Researcher: The target is deoxyribose-phosphate aldolase from the Microgenomates group: MNSINPKVLDFANHSADATEKDIQKLCEAVLQYGFNSAFVNPIHVKLAKSYVQDKAKVGTVISFPLGQDIRDVKIHSIREAIQDGADELDVVPR

The starting binder is a nanobody, numbered sequentially along its chain: EVQLLESGGGLVQPGGSLRLSCAASGRTSSINSEGWFRQAPGKGREFVATIIGIAGITYYGDSVKGRFTISRDNSKNTAYLQMNSLRAEDTAVYYCAAADRIIIMFSRGNANNYWGQGTQVTVSS

Co-folded model of the target and the binder:
């Protein structure tokens, strides 16, 4: 595939050492290039949402990377991410 | 892969009820959200309902709130749409959809990975 519509792309930084400055740069790129979403670690969902607001989606990961959280912890993480403004959630399977 | 098979559509009078089923088969453990969409003749696809099975969270389109209920039977890998107080404007082909990702409220339609073939619901006197 030699070209891609940016609105079908998620632009991600969910590395273990991602900083708030990294998230700002990620969100700026999402807005500049018209990507569908910024995917971030759960602790950065509120921050990412504050940058993109209603102009793009915020995504996050649940139980990343090992998928080993017990069921009630996964459920709580899902609810907290939704409350913080996540639009899409990738749940890592066990 | 996952295959979705809808059933339960048909002809019903205004004010009546129907229950649609969406049976999933294949690699069903990868599904994290399921939903229903509908398409009336000459119209675009409309969001009806979604369920996030692990958390038991549901969302509904404004036109169906209070009349439709989405649910899931995990032992059968089957989602249901209970449709009560049906109106003529509910006439449409109803599609079951599922996604590997949890999709909050309606989002882009192409975010759903799997789609059923559709079942016709006709509400007429």
């Amino acid at each position: 595939m030699n070209s891609i519509n940016p609105k079908v792309l998620d632009f991600a930084n969910h590395s273990a050492d991602a900083t708030e400055k990294d998230i700002q740069k990620l969100c700026e790129a999402v807005l500049q290039y018209g990507f569908n979403s910024a995917f971030v670690n759960p602790i950065h969902v509120k921050l990412a949402k504050s940058y993109v607001q209603d102009k793009a989606k915020v995504g996050t990961v649940i139980s990343f990377p090992l998928g080993q959280d017990i069921r009630d912890v996964k459920i709580h993480s899902i609810r907290e991410a939704i409350q913080d403004g996540a639009d899409e959630l990738d749940v890592v399977p066990r | 892969e996952v295959q979705l098979l809808e059933s339960g559509g048909g002809l019903v009078q205004p004010g009546g009820s129907l229950r649609l089923s969406c049976a999933a088969s294949g690699r069903t453990s990868s599904i994290n959200s399921e939903g229903w969409f509908r398409q009336a003749p000459g119209k675009g696809r409309e969001f009806v309902a979604t369920i996030i099975g692990i958390a038991g969270i549901t969302y509904y389109g404004d036109s169906v709130k209070g009349r439709f209920t989405i649910s899931r039977d995990n032992s059968k890998n089957t989602a249901y749409l209970q449709m009560n107080s049906l109106r003529a404007e509910d006439t449409a082909v109803y599609y079951c959809a599922a996604a590997d990702r949890i999709i909050i409220m309606f989002s882009r339609g192409n975010a759903n990975n799997y789609w059923g073939q559709g079942t016709q619901v006709t509400v007429s006197s």

Modeller: Every structure and binding outcome here is a computational prediction, and none comes from an assay.

Researcher: The first step changes binder arginine 101 to glycine and arginine 108 to leucine. Arg101 forms salt bridges with target Asp10, Glu88 and Asp90, while Arg108 pairs with Glu88. How would binding shift?

Modeller: It would likely weaken sharply, with no reliable bound pose. Removing two positive charges probably leaves that acidic patch without a partner. The starting design remains the parent sequence.

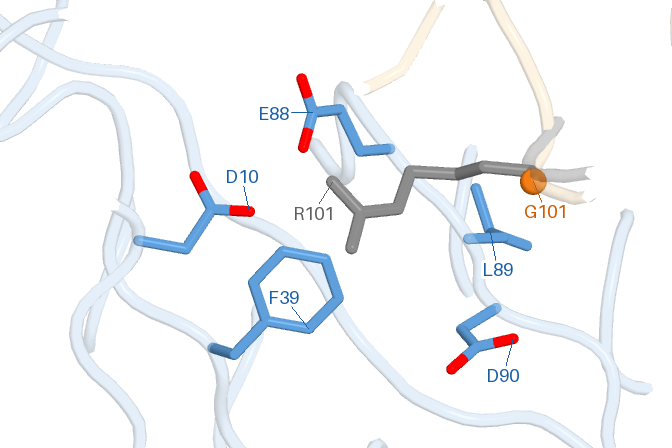
Binder arginine 101 to glycine beside target Asp10, Glu88 and Asp90, with the old side chain gray, the new residue orange and target residues blue. Here and below, any dashes link polar atoms that lie close in one sampled model; the discussion ignores those that don't recur across predictions.

Researcher: Next, isoleucine 54 to leucine, isoleucine 102 to serine and isoleucine 103 to glycine. On the target, Ile54 touches Arg71 and Ile75; Ile102 touches Ile78, Leu89 and Val91; Ile103 touches Glu88. True or false: this variant binds less tightly.

Modeller: True, far less tightly in the prediction, which cannot place it confidently. Serine and glycine plausibly leave the binder's CDR3 loop too little nonpolar surface.

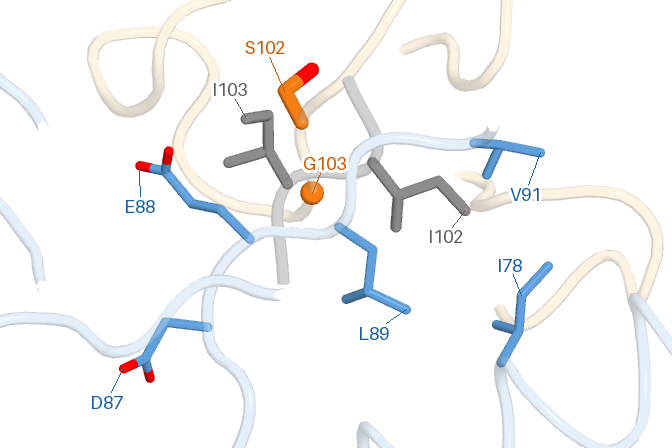
Isoleucine 102 to serine and isoleucine 103 to glycine, overlaid on the parent pose near target Ile78, Glu88 and Leu89.

Researcher: Take isoleucine 104 to threonine, arginine 108 to leucine and asparagine 110 to lysine. Ile104 contacts target Ile82, Asp87 and Leu89, Arg108 contacts Asn36 and Glu88, and Asn110 grazes Val8. Is this a stronger binder?

Modeller: No, it is predicted to be equivalent, so the parent sequence stays. Thr104 keeps target Ile82 and the backbone hydrogen bond to Asp87. Leu108 loses its contacts, while Lys110 gains a salt bridge to target Asp10, which may compensate. Arg108 looks replaceable, pointing to Arg101 as the first step's main loss.

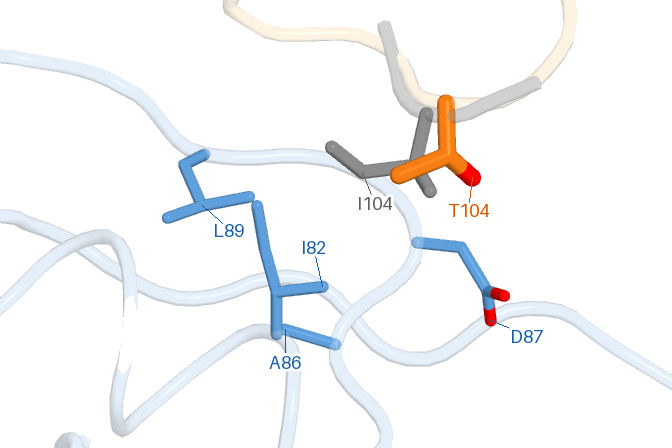
Isoleucine 104 to threonine beside target Ile82, Asp87 and Leu89.

Researcher: Any benefit from tyrosine 59 to phenylalanine, arginine 101 to glycine and isoleucine 103 to valine? Tyr59 brushes target Ile82, Arg101 holds the acidic patch, and Ile103 rests on Glu88.

Modeller: None. The set is a large predicted liability, without a dependable pose. Two changes are conservative, so the missing arginine is the likeliest cause.

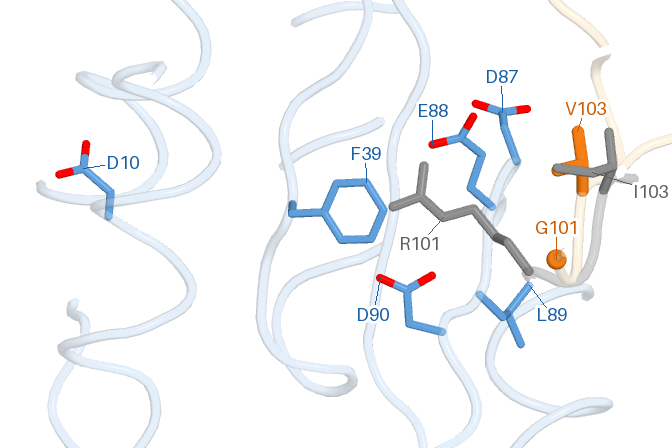
Arginine 101 to glycine and isoleucine 103 to valine near target Asp10, Glu88 and Asp90.

Researcher: How would binding shift with tyrosine 59 to proline, isoleucine 102 to glutamine and asparagine 110 to leucine? Ile102 sits among target Ile78, Leu89 and Val91, and the other two only skim the target.

Modeller: It is predicted to weaken greatly, and no clear pose emerges. Glutamine's polar amide probably suits that hydrophobic patch poorly, and proline may distort the binder's CDR2 strand.

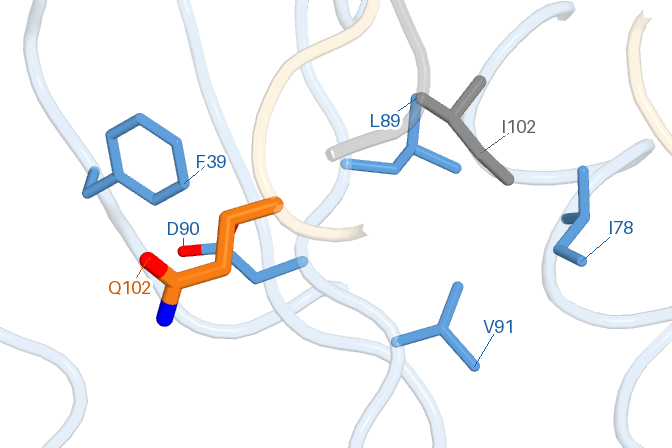
Isoleucine 102 to glutamine, overlaid on the parent pose near target Ile78, Leu89 and Val91.

Researcher: Now arginine 101 to histidine and arginine 108 to tyrosine, replacing both salt-bridge partners of target Glu88. True or false: binding is weaker.

Modeller: True, much weaker as modelled, with no trustworthy placement. Histidine is shorter than arginine and mostly neutral, so it probably cannot hold three carboxylates.

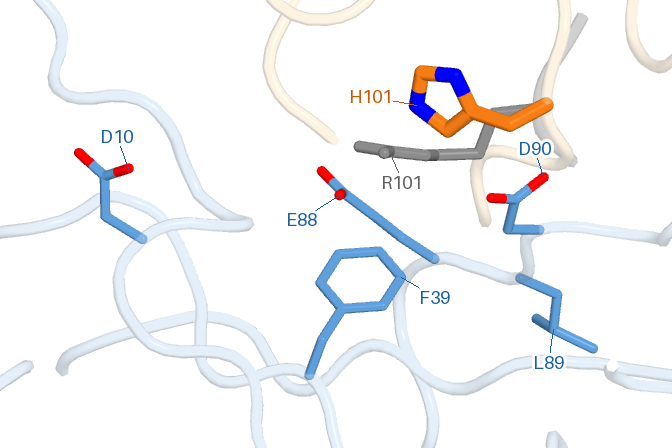
Arginine 101 to histidine beside target Asp10, Glu88 and Asp90.

Researcher: Consider asparagine 32 to glutamine, alanine 55 to tryptophan and isoleucine 102 to asparagine. Asn32 touches target Val91, Ala55's backbone hydrogen-bonds to Arg79, and Ile102 fills the hydrophobic patch. Is this a stronger binder?

Modeller: No, it is predicted to be far weaker, with an uncertain pose. Another polar residue at 102 is a likely culprit, though tryptophan could also crowd the interface.

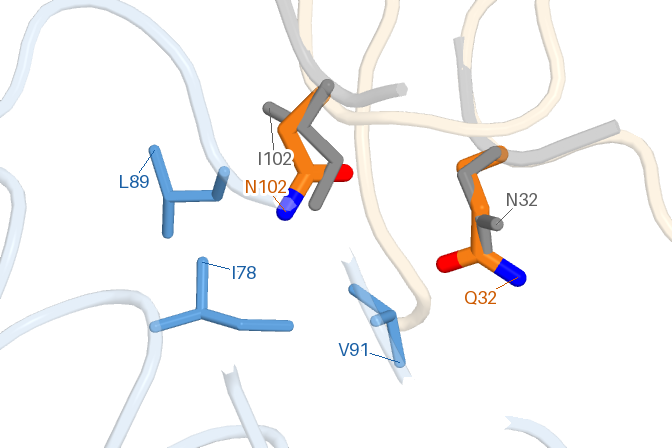
Isoleucine 102 to asparagine and asparagine 32 to glutamine, overlaid on the parent pose near target Ile78, Leu89 and Val91.

Researcher: Any benefit from tyrosine 59 to valine, arginine 101 to tyrosine and isoleucine 102 to tryptophan? The originals meet the target's Ile82, acidic patch and hydrophobic patch, respectively.

Modeller: None. Computed binding falls steeply, leaving no credible pose. Tyrosine lacks arginine's charge, and tryptophan, although hydrophobic, may be too large for the space at 102.

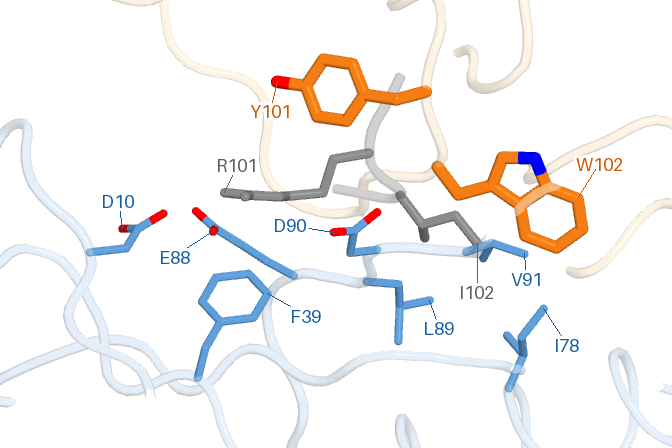
Isoleucine 102 to tryptophan and arginine 101 to tyrosine near target Asp10, Ile78, Glu88 and Leu89.

Researcher: What would asparagine 32 to arginine, isoleucine 54 to leucine and alanine 55 to leucine do to binding? Asn32 lies against target Val91, Ile54 against Arg71 and Ile75, and Ala55 by Arg79.

Modeller: It would likely weaken a great deal. With no reliable pose, contacts cannot explain why, though added bulk at 32 or 55 is one possibility.

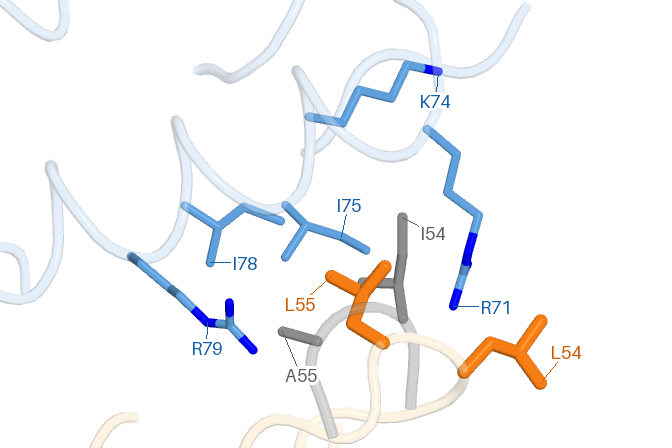
Alanine 55 to leucine and isoleucine 54 to leucine near target Arg71, Ile75 and Arg79.

Researcher: Next, isoleucine 54 to histidine, arginine 101 to histidine and arginine 108 to phenylalanine. Ile54 meets the target helix at Arg71 and Ile75, and both arginines meet its acidic patch. True or false: this binds less tightly.

Modeller: True, by a wide predicted margin, and its position is unresolved. Lost charge pairing could account for that, so the effect of His54 is unknown.

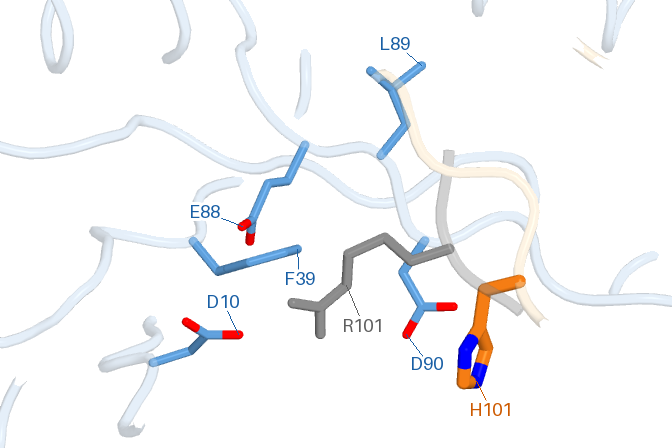
Arginine 101 to histidine near target Asp10, Phe39, Glu88 and Asp90.

Researcher: Take asparagine 32 to threonine, isoleucine 52 to lysine and isoleucine 57 to valine. Asn32 contacts target Val91, Ile52 grazes Ile82, and Ile57 leans on Arg79. Is this a stronger binder?

Modeller: No, it is modelled as far weaker, with no convincing pose. Lysine may bury a charge beside target Ile82, on an already basic helix, but the changes are not separated.

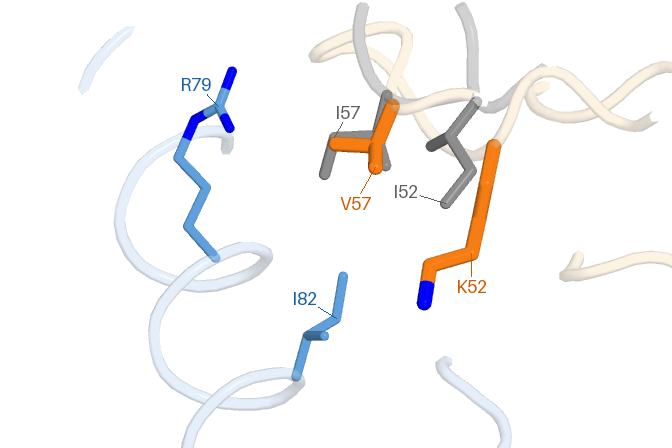
Isoleucine 52 to lysine and isoleucine 57 to valine, overlaid on the parent pose near target Arg79 and Ile82.

Researcher: Any benefit from isoleucine 104 to valine, serine 107 to glutamate and alanine 111 to proline? Ile104 contacts target Ile82, Asp87 and Leu89, while the others have no lasting contact.

Modeller: Yes, a large predicted benefit, and this becomes the parent sequence. Glu107 forms a salt bridge with target Lys57, and Pro111 rests against target Val8. Val104 keeps target Ile82 and the backbone bond to Asp87 but loses Leu89, and binder Ile54 loses target Ile75. The new contacts plausibly outweigh those losses, and proline may stiffen the loop, though no change can take sole credit.

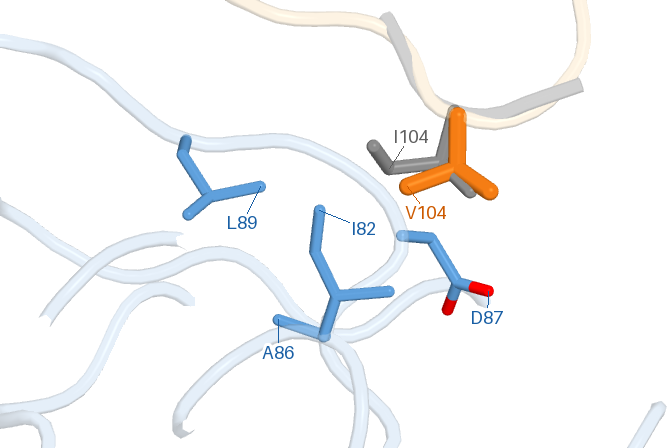
Isoleucine 104 to valine beside target Ile82, Asp87 and Leu89.

Researcher: How would binding shift with arginine 101 to tyrosine, glutamate 107 to proline and asparagine 112 to glutamate? Arg101 pairs with the target's acidic patch and Glu107 with its Lys57, while Asn112 hydrogen-bonds to its Val8 backbone.

Modeller: It is expected to weaken severely, with no settled pose. The salt bridges at 101 and 107 become impossible, and the acidic patch may repel Glu112.

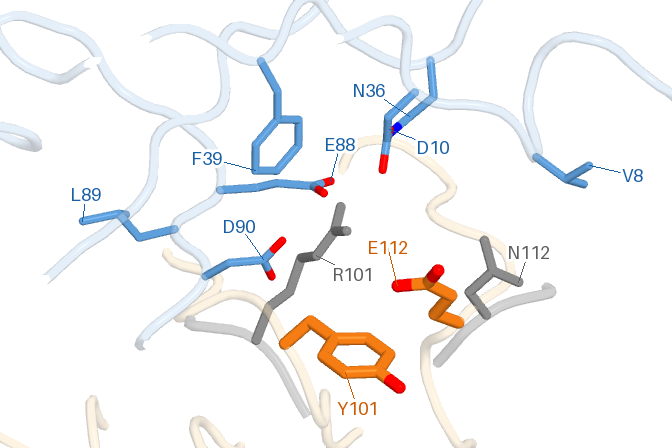
Arginine 101 to tyrosine and asparagine 112 to glutamate, overlaid on the parent pose near target Val8, Asp10 and Glu88.

Researcher: Now isoleucine 54 to aspartate, arginine 101 to phenylalanine and asparagine 112 to phenylalanine. The originals bond to the target's Arg71, acidic patch and Val8, respectively. True or false: binding is weaker.

Modeller: True, predicted binding is far weaker, and the pose is doubtful. Phenylalanine offers carboxylates no charge partner, which fits the losses in every variant lacking Arg101.

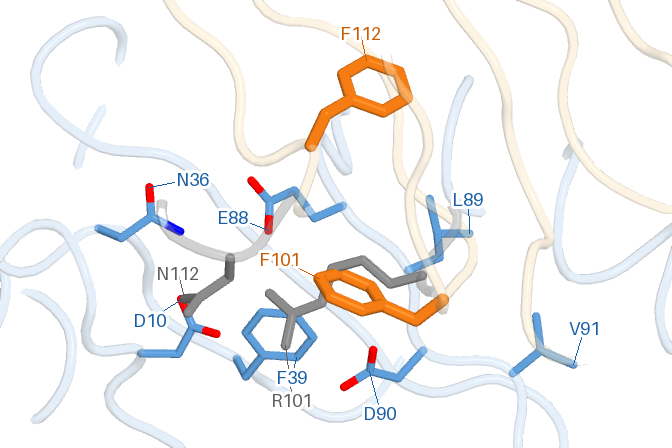
Arginine 101 and asparagine 112 each to phenylalanine, overlaid on the parent pose near target Asp10, Phe39 and Glu88.

Researcher: Consider isoleucine 57 to methionine and arginine 108 to proline. Ile57 lies against target Arg79, and Arg108 has no stable contact in this parent sequence. Is this a stronger binder?

Modeller: Yes, it is predicted to be stronger, and both changes carry forward. Met57 reaches target Ile78 as well as Arg79, although binder Ala55 loses its bond to Arg79. Pro108 makes no lasting contact. The longer, flexible methionine may fit the helix better, or proline may steady CDR3.

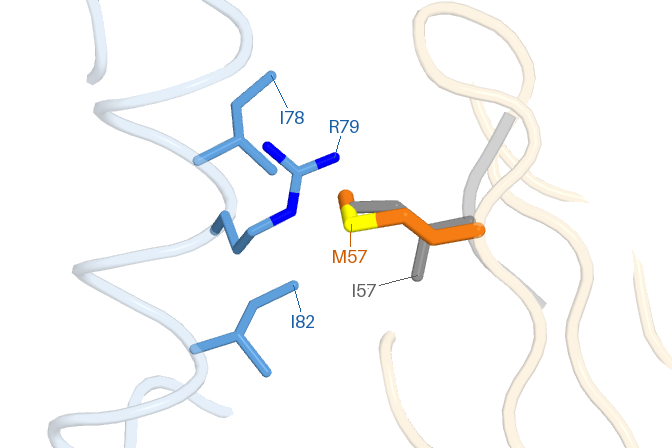
Isoleucine 57 to methionine beside target Ile78, Arg79 and Ile82.

Researcher: Any benefit from glutamate 34 to methionine, isoleucine 52 to valine and isoleucine 54 to leucine? Glu34 has no regular target partner, Ile52 skims target Ile82, and Ile54 contacts Arg71 and Ile78.

Modeller: None. It is a major computed liability, with no secure pose. The contacts do not explain it, though positions 34 and 52 might support the binder's own loops.

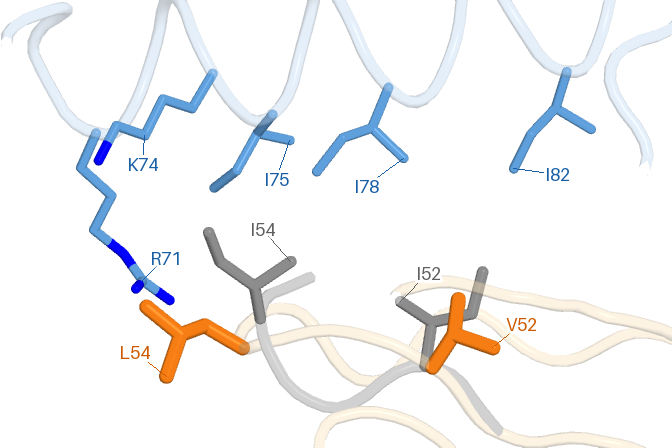
Isoleucine 54 to leucine and isoleucine 52 to valine, overlaid on the parent pose near target Arg71, Ile78 and Ile82.

Researcher: How would binding shift with isoleucine 52 to phenylalanine and isoleucine 103 to valine? Ile52 just reaches target Ile82, and Ile103 rests on Glu88.

Modeller: It would likely weaken greatly. Phe52 presses against target Ile82 and Val103 still meets Glu88, while binder Arg101 loses contact with target Leu89. Such small differences hardly explain the drop, though the ring may nudge neighbouring loops.

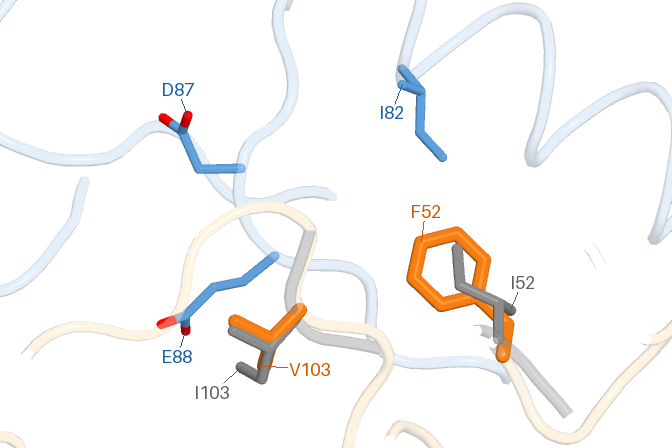
Isoleucine 103 to valine and isoleucine 52 to phenylalanine near target Ile82, Asp87 and Glu88.

Researcher: Take isoleucine 54 to leucine, alanine 55 to glycine and methionine 105 to glutamate. Ile54 has a backbone bond to target Arg71 and touches Ile78, Ala55 touches Ile75, and Met105 has no persistent contact. True or false: this binds less tightly.

Modeller: False; it is predicted to bind more tightly and becomes the parent sequence. Leu54 loses the hydrogen bond but nestles among target Arg71, Lys74, Ile75 and Ile78. Gly55 only brushes that helix, and Glu105 finds no steady partner. Leu54 also appears in three much weaker variants, so its company seems to matter. Here glycine may give it room to settle.

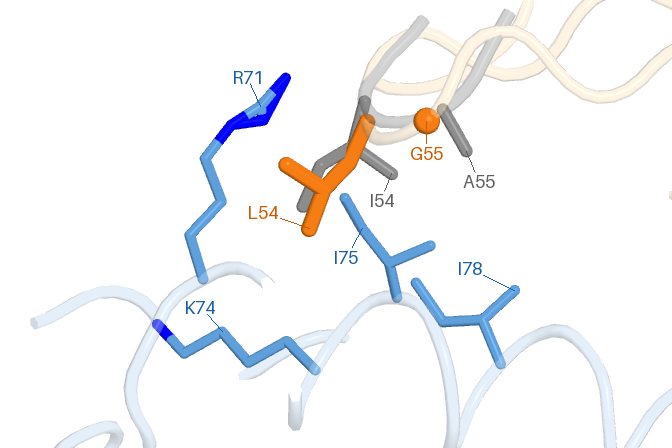
Isoleucine 54 to leucine and alanine 55 to glycine near target Arg71, Lys74, Ile75 and Ile78.

Researcher: Which design is best overall?

Modeller: That last one, carrying Leu54, Gly55, Met57, Val104, Glu105, Glu107, Pro108 and Pro111. Its interface is confidently modelled, and its predicted binding is far better than the start's: EVQLLESGGGLVQPGGSLRLSCAASGRTSSINSEGWFRQAPGKGREFVATIIGLGGMTYYGDSVKGRFTISRDNSKNTAYLQMNSLRAEDTAVYYCAAADRIIVEFEPGNPNNYWGQGTQVTVSS

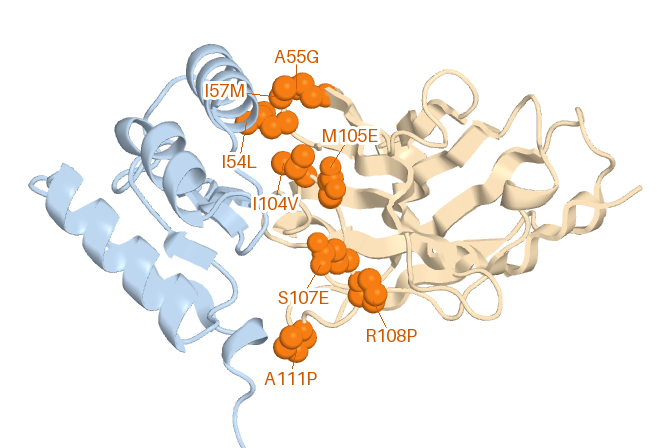
The whole final complex, with the target pale blue, the binder pale orange and side chains that differ from the start as orange spheres.

Researcher: What does this target want from a binder?

Modeller: The predictions favor a CDR3 lying along the target's strand, with backbone hydrogen bonds from binder positions 102 and 104 to target Leu89 and Asp87. They favor arginine at 101 for target Asp10, Glu88 and Asp90, isoleucine at 102 for Ile78, Leu89 and Val91, and isoleucine at 103 against Glu88. Position 104 accepts smaller branched side chains.

Around that core, they favor glutamate at 107 for target Lys57, proline at 111 for target Val8, and leucine at 54 and methionine at 57 against the target helix, with a small residue at 55. They disfavor uncharged residues at 101, polar or very bulky ones at 102, and replacing binder Ile52. Since every step combines changes, each of these preferences remains an inference.